Scientist: The target is a Cro/CI family transcriptional regulator from Nevskiales, possibly just one domain of it. The site is mostly helical with some adjoining loops, and the binder is an antibody Fv.

Target: MIKSQLAIRMAERRIKIIDVVRATDIDRSTVTKLYHDKLKHLDLGALHKLCLLFGCNVEGIIRFETDEKGKGDDNA

Starting binder: VH: QVQLVQSGAEVKKPGASVKVSCKASGYTITDSMISWVRQAPGQGLEWMGVIRKDGSTEYAQKLQGRVTMTTDTSTSTAYMELRSLRSDDTAVYYCARRYVFYFDVWGQGTTVTVSS VL: DIQMTQSPSSLSASVGDRVTITCRASEDLLHELSWYQQKPGKAPKLLIYAASNLQTGVPSRFSGSGSGTDFTLTISSLQPEDFATYYCQQAWGGWTFGQGTKLEIK

What does the site offer?

Colleague: One stretch runs through R22, A23, T24, D25 and D27. Another holds H48, K49 and the hydrophobic L52, L53 and F54, ending at G55. R13 contributes too. I label binder residues VH or VL, numbered sequentially along each chain; unlabelled residues are the target's. All structures and binding changes here are computed, and none is confirmed by measurement.

Scientist: Each step builds on the best design so far. How would binding shift with R to S at VH position 52 and H to Q at VL position 31?

Colleague: It is predicted to weaken. VH R52 hydrogen-bonds to the backbone of R22, and VL H31 to those of L52 and G55. The serine only grazes D25, and the glutamine finds no lasting contact. Either loss could be responsible.

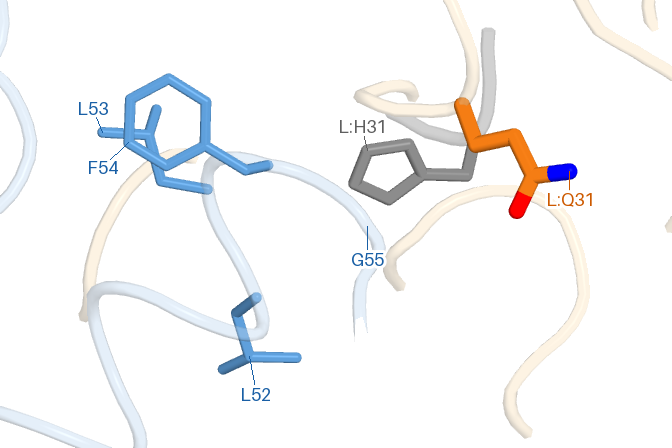
H to Q at VL position 31 near L52 to G55, with the old side chain gray, the new one orange and target residues blue. These views use one predicted model apiece and draw its polar contacts as dashes; only those that persist from model to model count as bonds in the text.

Scientist: I need a binder at least as good as the start. Does F to M at VH position 101 clear that bar?

Colleague: No, it is predicted to fall short. Phenylalanine only brushes L52, while methionine rests against L53, so the contacts don't explain the decline.

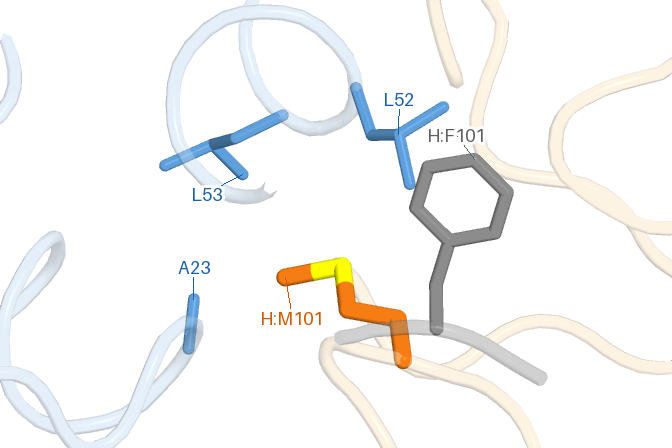
F to M at VH position 101, with A23, L52 and L53.

Scientist: Does the variant with R to G at VH position 52 and Y to F at VH position 99 lose affinity?

Colleague: Yes, much predicted affinity is lost, and no reliable pose emerges. VH Y99 lies against H48, K49 and L52 and hydrogen-bonds to H48. Phenylalanine lacks its hydroxyl, and glycine removes the side chain that meets R22, but their effects can't be separated.

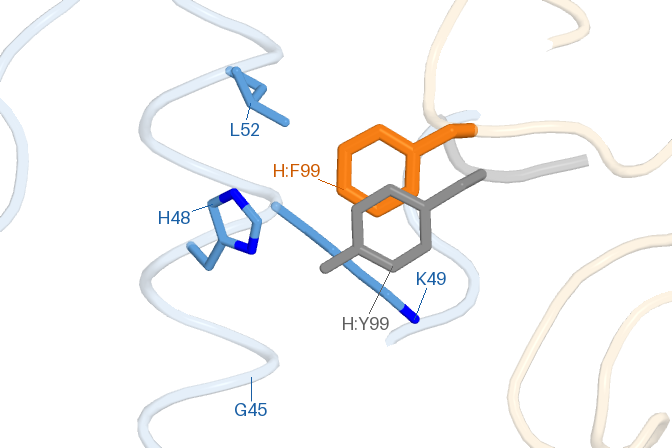
Y to F at VH position 99, with H48, K49 and L52.

Scientist: Does R to M at VH position 98 raise, lower or preserve binding?

Colleague: It lowers predicted binding sharply, leaving the pose uncertain. The arginine only skims R22 and A23, which hardly accounts for that. Perhaps it supports the shape of its loop, CDR-H3.

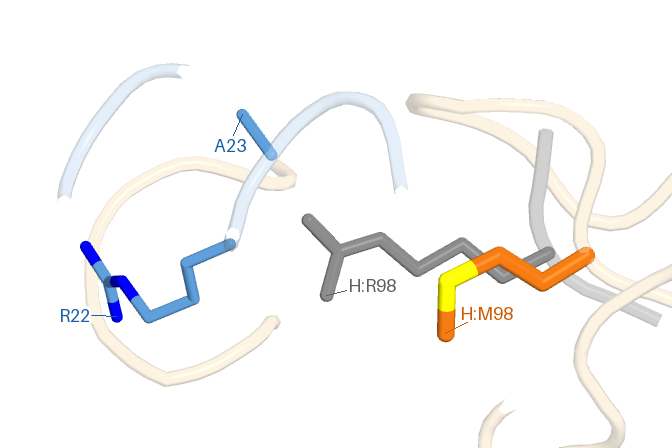
R to M at VH position 98, with R22 and A23.

Scientist: How would binding shift if the binder took on W to G at VL position 92?

Colleague: It is predicted to strengthen greatly, making this the best design so far. Tryptophan leans on R13, whereas glycine has no persistent contact, so no new contact explains the gain. Shedding bulk or freeing the loop may let the binder settle better.

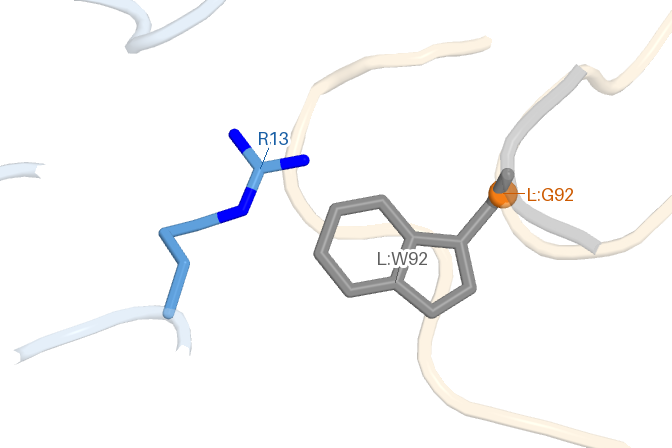
W to G at VL position 92, with R13.

Scientist: With VL G92 carried forward, is R to Y at VH position 52 at least as good?

Colleague: Yes, it about matches in predicted binding, though it isn't kept. Tyrosine still lies against R22, losing the backbone hydrogen bond but removing a positive charge beside another. VH D54 gains a salt bridge to R22, and VH S56 a hydrogen bond. These changes may cancel out.

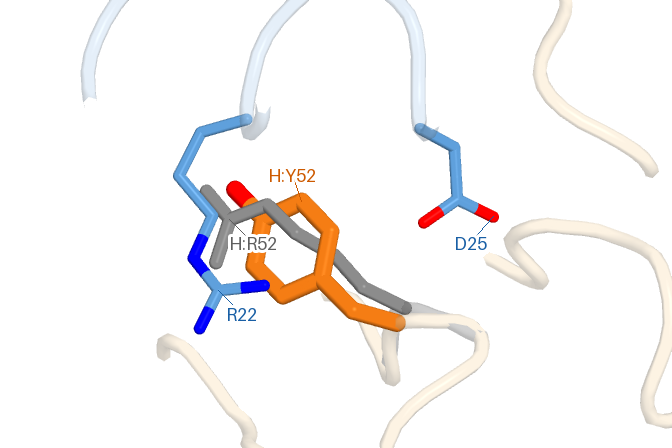
R to Y at VH position 52, with R22 and D25.

Scientist: Is affinity lost with M to W at VH position 33 and Y to G at VH position 102?

Colleague: Yes, the predicted loss is large, and the binder can't be placed with confidence. The methionine sits against D25 and the tyrosine against L52. Tryptophan might crowd the first spot, or glycine might leave the second uncovered.

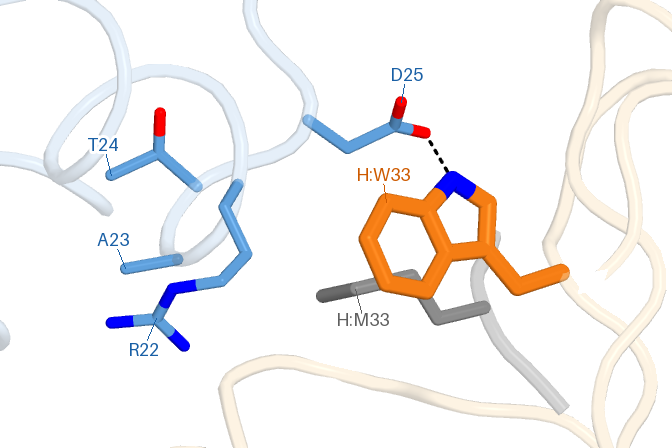
M to W at VH position 33, with R22 to D25.

Scientist: Tell me what V to A at VH position 100 and H to L at VL position 31 do to binding.

Colleague: They lower it greatly in the prediction. Valine touches K49, L52 and L53, but alanine reaches only K49. The histidine now hydrogen-bonds to the backbones of L52, L53 and G55, which leucine's side chain cannot do. Other contacts shift too: VH F101 meets A23 and L52, VH R52 leaves R22, and VH K53 approaches the like-charged K49.

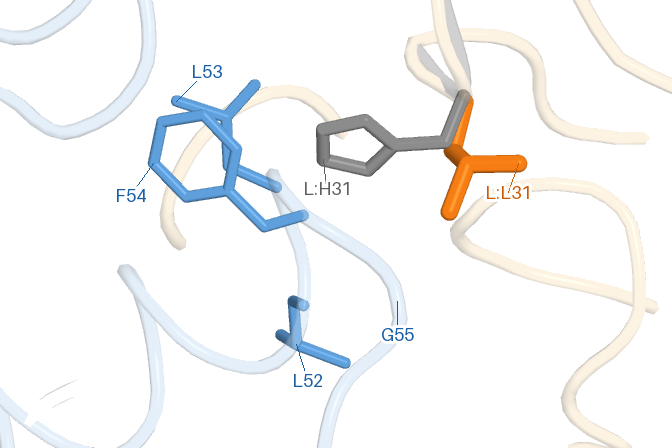
H to L at VL position 31 near L52 to G55, with the old binder laid onto the new pose.

Scientist: How would binding respond to R to K at VH position 52 and Y to V at VH position 102?

Colleague: It is expected to weaken a great deal. Lysine keeps the packing and backbone hydrogen bond with R22, while valine scarcely reaches L52. That suggests the lost tyrosine matters more, even though VH F101 moves against L52, but neither mutation is isolated.

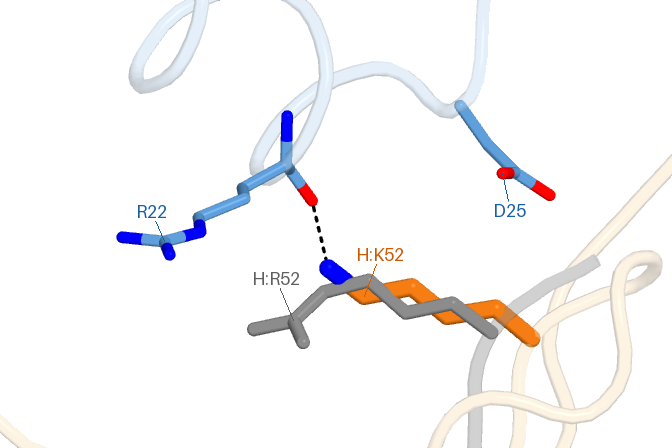
R to K at VH position 52, with R22 and D25.

Scientist: Does H to V at VL position 31, with Y to V at VL position 49, measure up to the best design so far?

Colleague: No, its predicted binding falls far short. VL V31 touches G55 but makes none of histidine's hydrogen bonds, and framework residue VL V49 loses tyrosine's contact with L52. VH F101 again picks up L52, apparently without making up the difference.

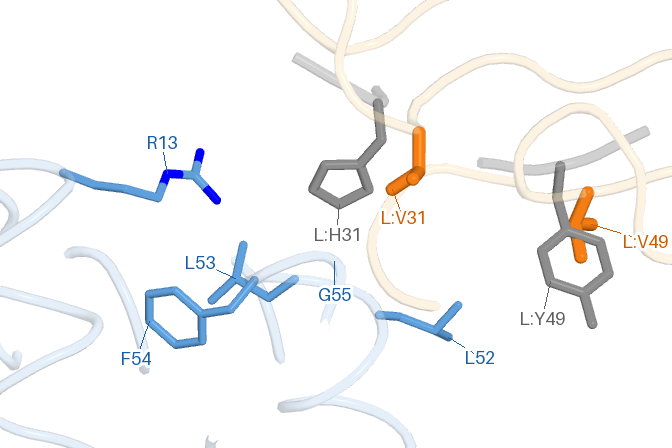
H to V at VL position 31 and Y to V at VL position 49, with R13 and L52 to G55.

Scientist: Does the variant with Y to E at VH position 102 lose affinity?

Colleague: Yes, modelled affinity drops steeply, with no dependable pose. The tyrosine covers part of L52, and a charged carboxylate is probably a poor neighbour for that hydrophobic side chain.

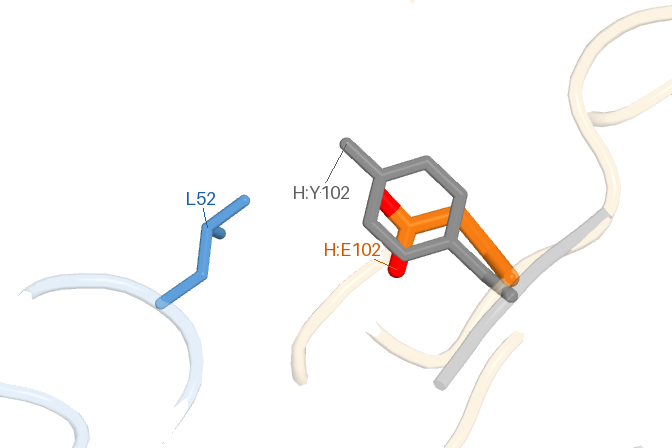
Y to E at VH position 102 near L52, with the variant laid onto the earlier design's pose.

Scientist: Do R to G at VH position 52 and V to K at VH position 100 raise, lower or preserve binding?

Colleague: They lower predicted binding severely, and the pose is unresolved. Glycine gives up the side chain facing R22. Lysine would put a long, positive side chain where valine meets L52, L53 and the positive K49. Either could hurt.

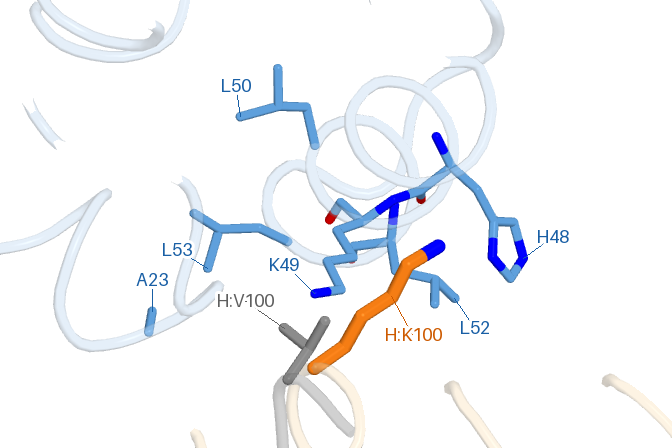
V to K at VH position 100 near K49, L52 and L53, with the variant laid onto the earlier design's pose.

Scientist: How would binding shift with K to N at VH position 53 and R to V at VH position 98?

Colleague: It is predicted to weaken greatly. Asparagine still hydrogen-bonds to D25 but loses lysine's salt bridge with D27. Valine loses arginine's light touch on R22 and A23. Since methionine there is also costly, replacing VH R98 may be enough to explain this.

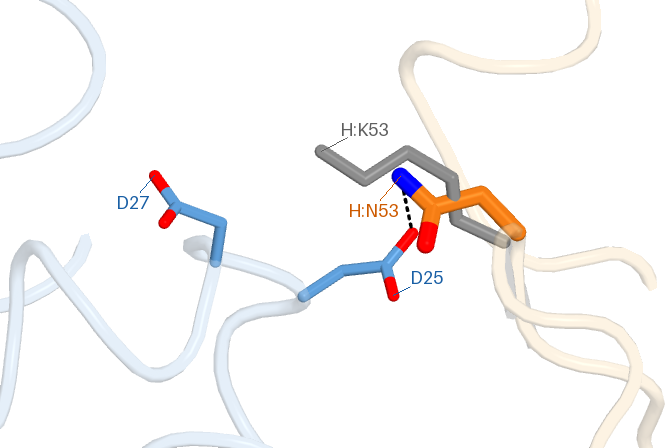
K to N at VH position 53, with D25 and D27.

Scientist: Does R to Y at VH position 52, together with E to L at VL position 32, clear the bar?

Colleague: Yes, it is predicted to surpass the best design so far, and both mutations carry forward. With tyrosine against R22, VH D54 and VH S56 again bond to that arginine. Leucine gives up glutamate's salt bridge with R13 and only brushes R13 and L53, while VH V100 gains A23. The tyrosine alone is neutral, so leucine seems to make the difference, by itself or in partnership. Perhaps an uncharged residue sits more easily beside L53.

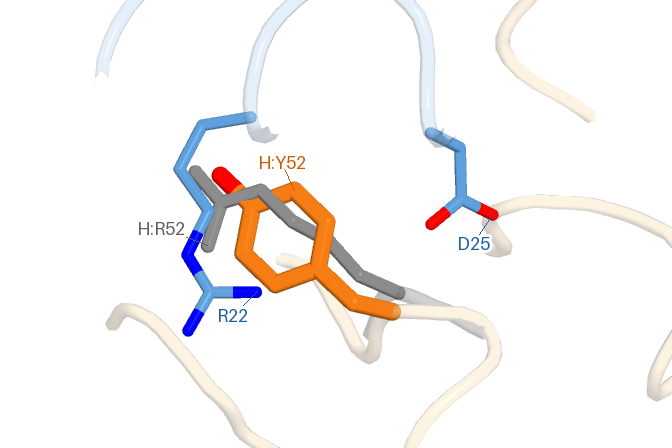
R to Y at VH position 52, with R22 and D25.

Scientist: On that design, does Y to L at VH position 102 cost affinity?

Colleague: No, predicted affinity is about preserved, and the tyrosine stays. Leucine makes only glancing contact with L52, and VH V100 loses A23. A fairly large hydrophobic side chain may be enough here.

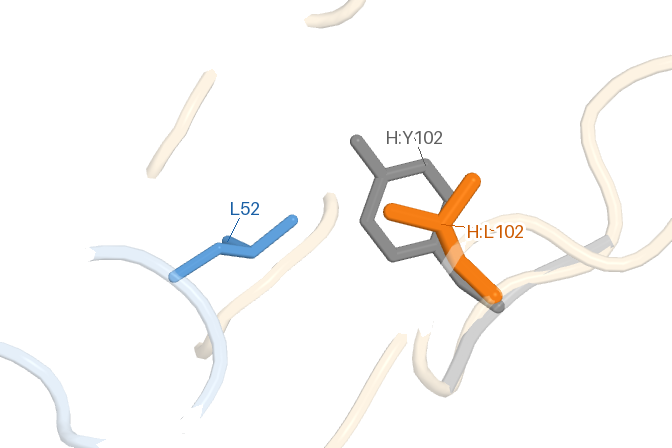
Y to L at VH position 102, with L52.

Scientist: What does Y to L at VH position 102 do when joined by N to R at VL position 53?

Colleague: The pair roughly preserves predicted binding and isn't adopted. The leucine behaves as in the previous step, and neither asparagine nor arginine holds a contact with the target, so the added charge appears to matter little.

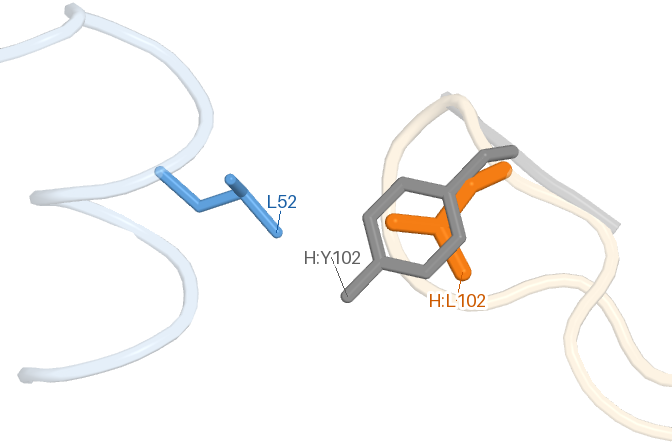
Y to L at VH position 102, beside L52.

Scientist: How would binding shift with D to E at VH position 54 and V to I at VH position 100?

Colleague: It is predicted to weaken sharply. Glutamate keeps the salt bridge with R22, and isoleucine still meets A23, K49, L52 and L53, so the contacts give no explanation. Each side chain grows by one carbon, which a tight fit might not tolerate.

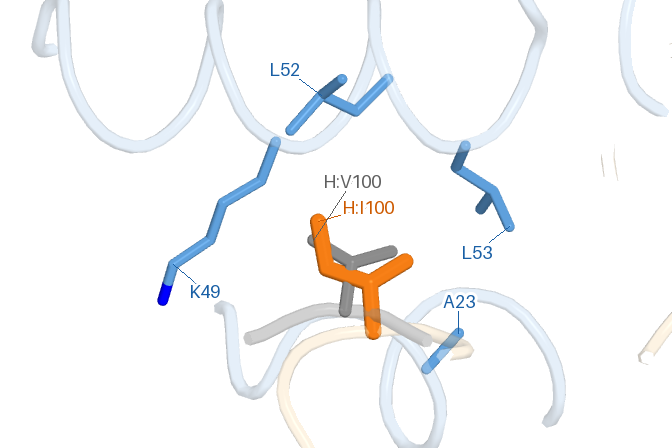
V to I at VH position 100, with A23, K49, L52 and L53.

Scientist: Which design comes out best overall?

Colleague: The one with W to G at VL position 92, R to Y at VH position 52 and E to L at VL position 32. It is predicted to bind far better than the start, with a confidently modelled interface.

Final binder: VH: QVQLVQSGAEVKKPGASVKVSCKASGYTITDSMISWVRQAPGQGLEWMGVIYKDGSTEYAQKLQGRVTMTTDTSTSTAYMELRSLRSDDTAVYYCARRYVFYFDVWGQGTTVTVSS VL: DIQMTQSPSSLSASVGDRVTITCRASEDLLHLLSWYQQKPGKAPKLLIYAASNLQTGVPSRFSGSGSGTDFTLTISSLQPEDFATYYCQQAGGGWTFGQGTKLEIK

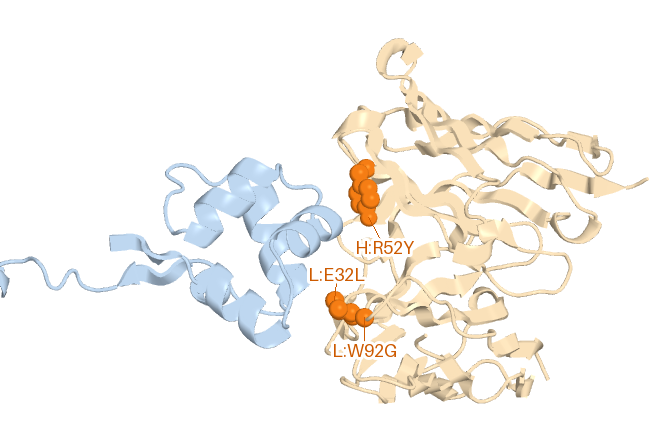
The whole final complex, with the target pale blue, the binder pale orange and side chains that differ from the start as orange spheres.

Scientist: So what does this target want from a binder?

Colleague: The predictions favor hydrophobic cover around L52 and L53. VH Y99, VH V100, VH F101, VH Y102 and VL Y49 all meet L52, with VH Y99 also hydrogen-bonding to H48. VH position 102 accepts tyrosine or leucine, while VH position 100 seems to suit valine, although its replacements all come paired with other mutations. At the edge of that patch, VL H31 supplies hydrogen bonds to the target's backbone.

Around R22, they favor tyrosine or arginine at VH position 52. Tyrosine comes with a salt bridge from VH D54 and a hydrogen bond from VH S56. VH R98 looks worth keeping, and in the final model it hydrogen-bonds to the backbone of R22. VH M33 rests on D25, and VH K53 engages both D25 and D27.

Near R13, they favor glycine over tryptophan at VL position 92 and, alongside VH Y52, leucine over glutamate at VL position 32, even though each gives up a contact. They argue against charged or much smaller side chains facing L52, methionine at VH position 101, replacing VH R98 or VL H31, and assuming that a conservative mutation is harmless because its contacts survive.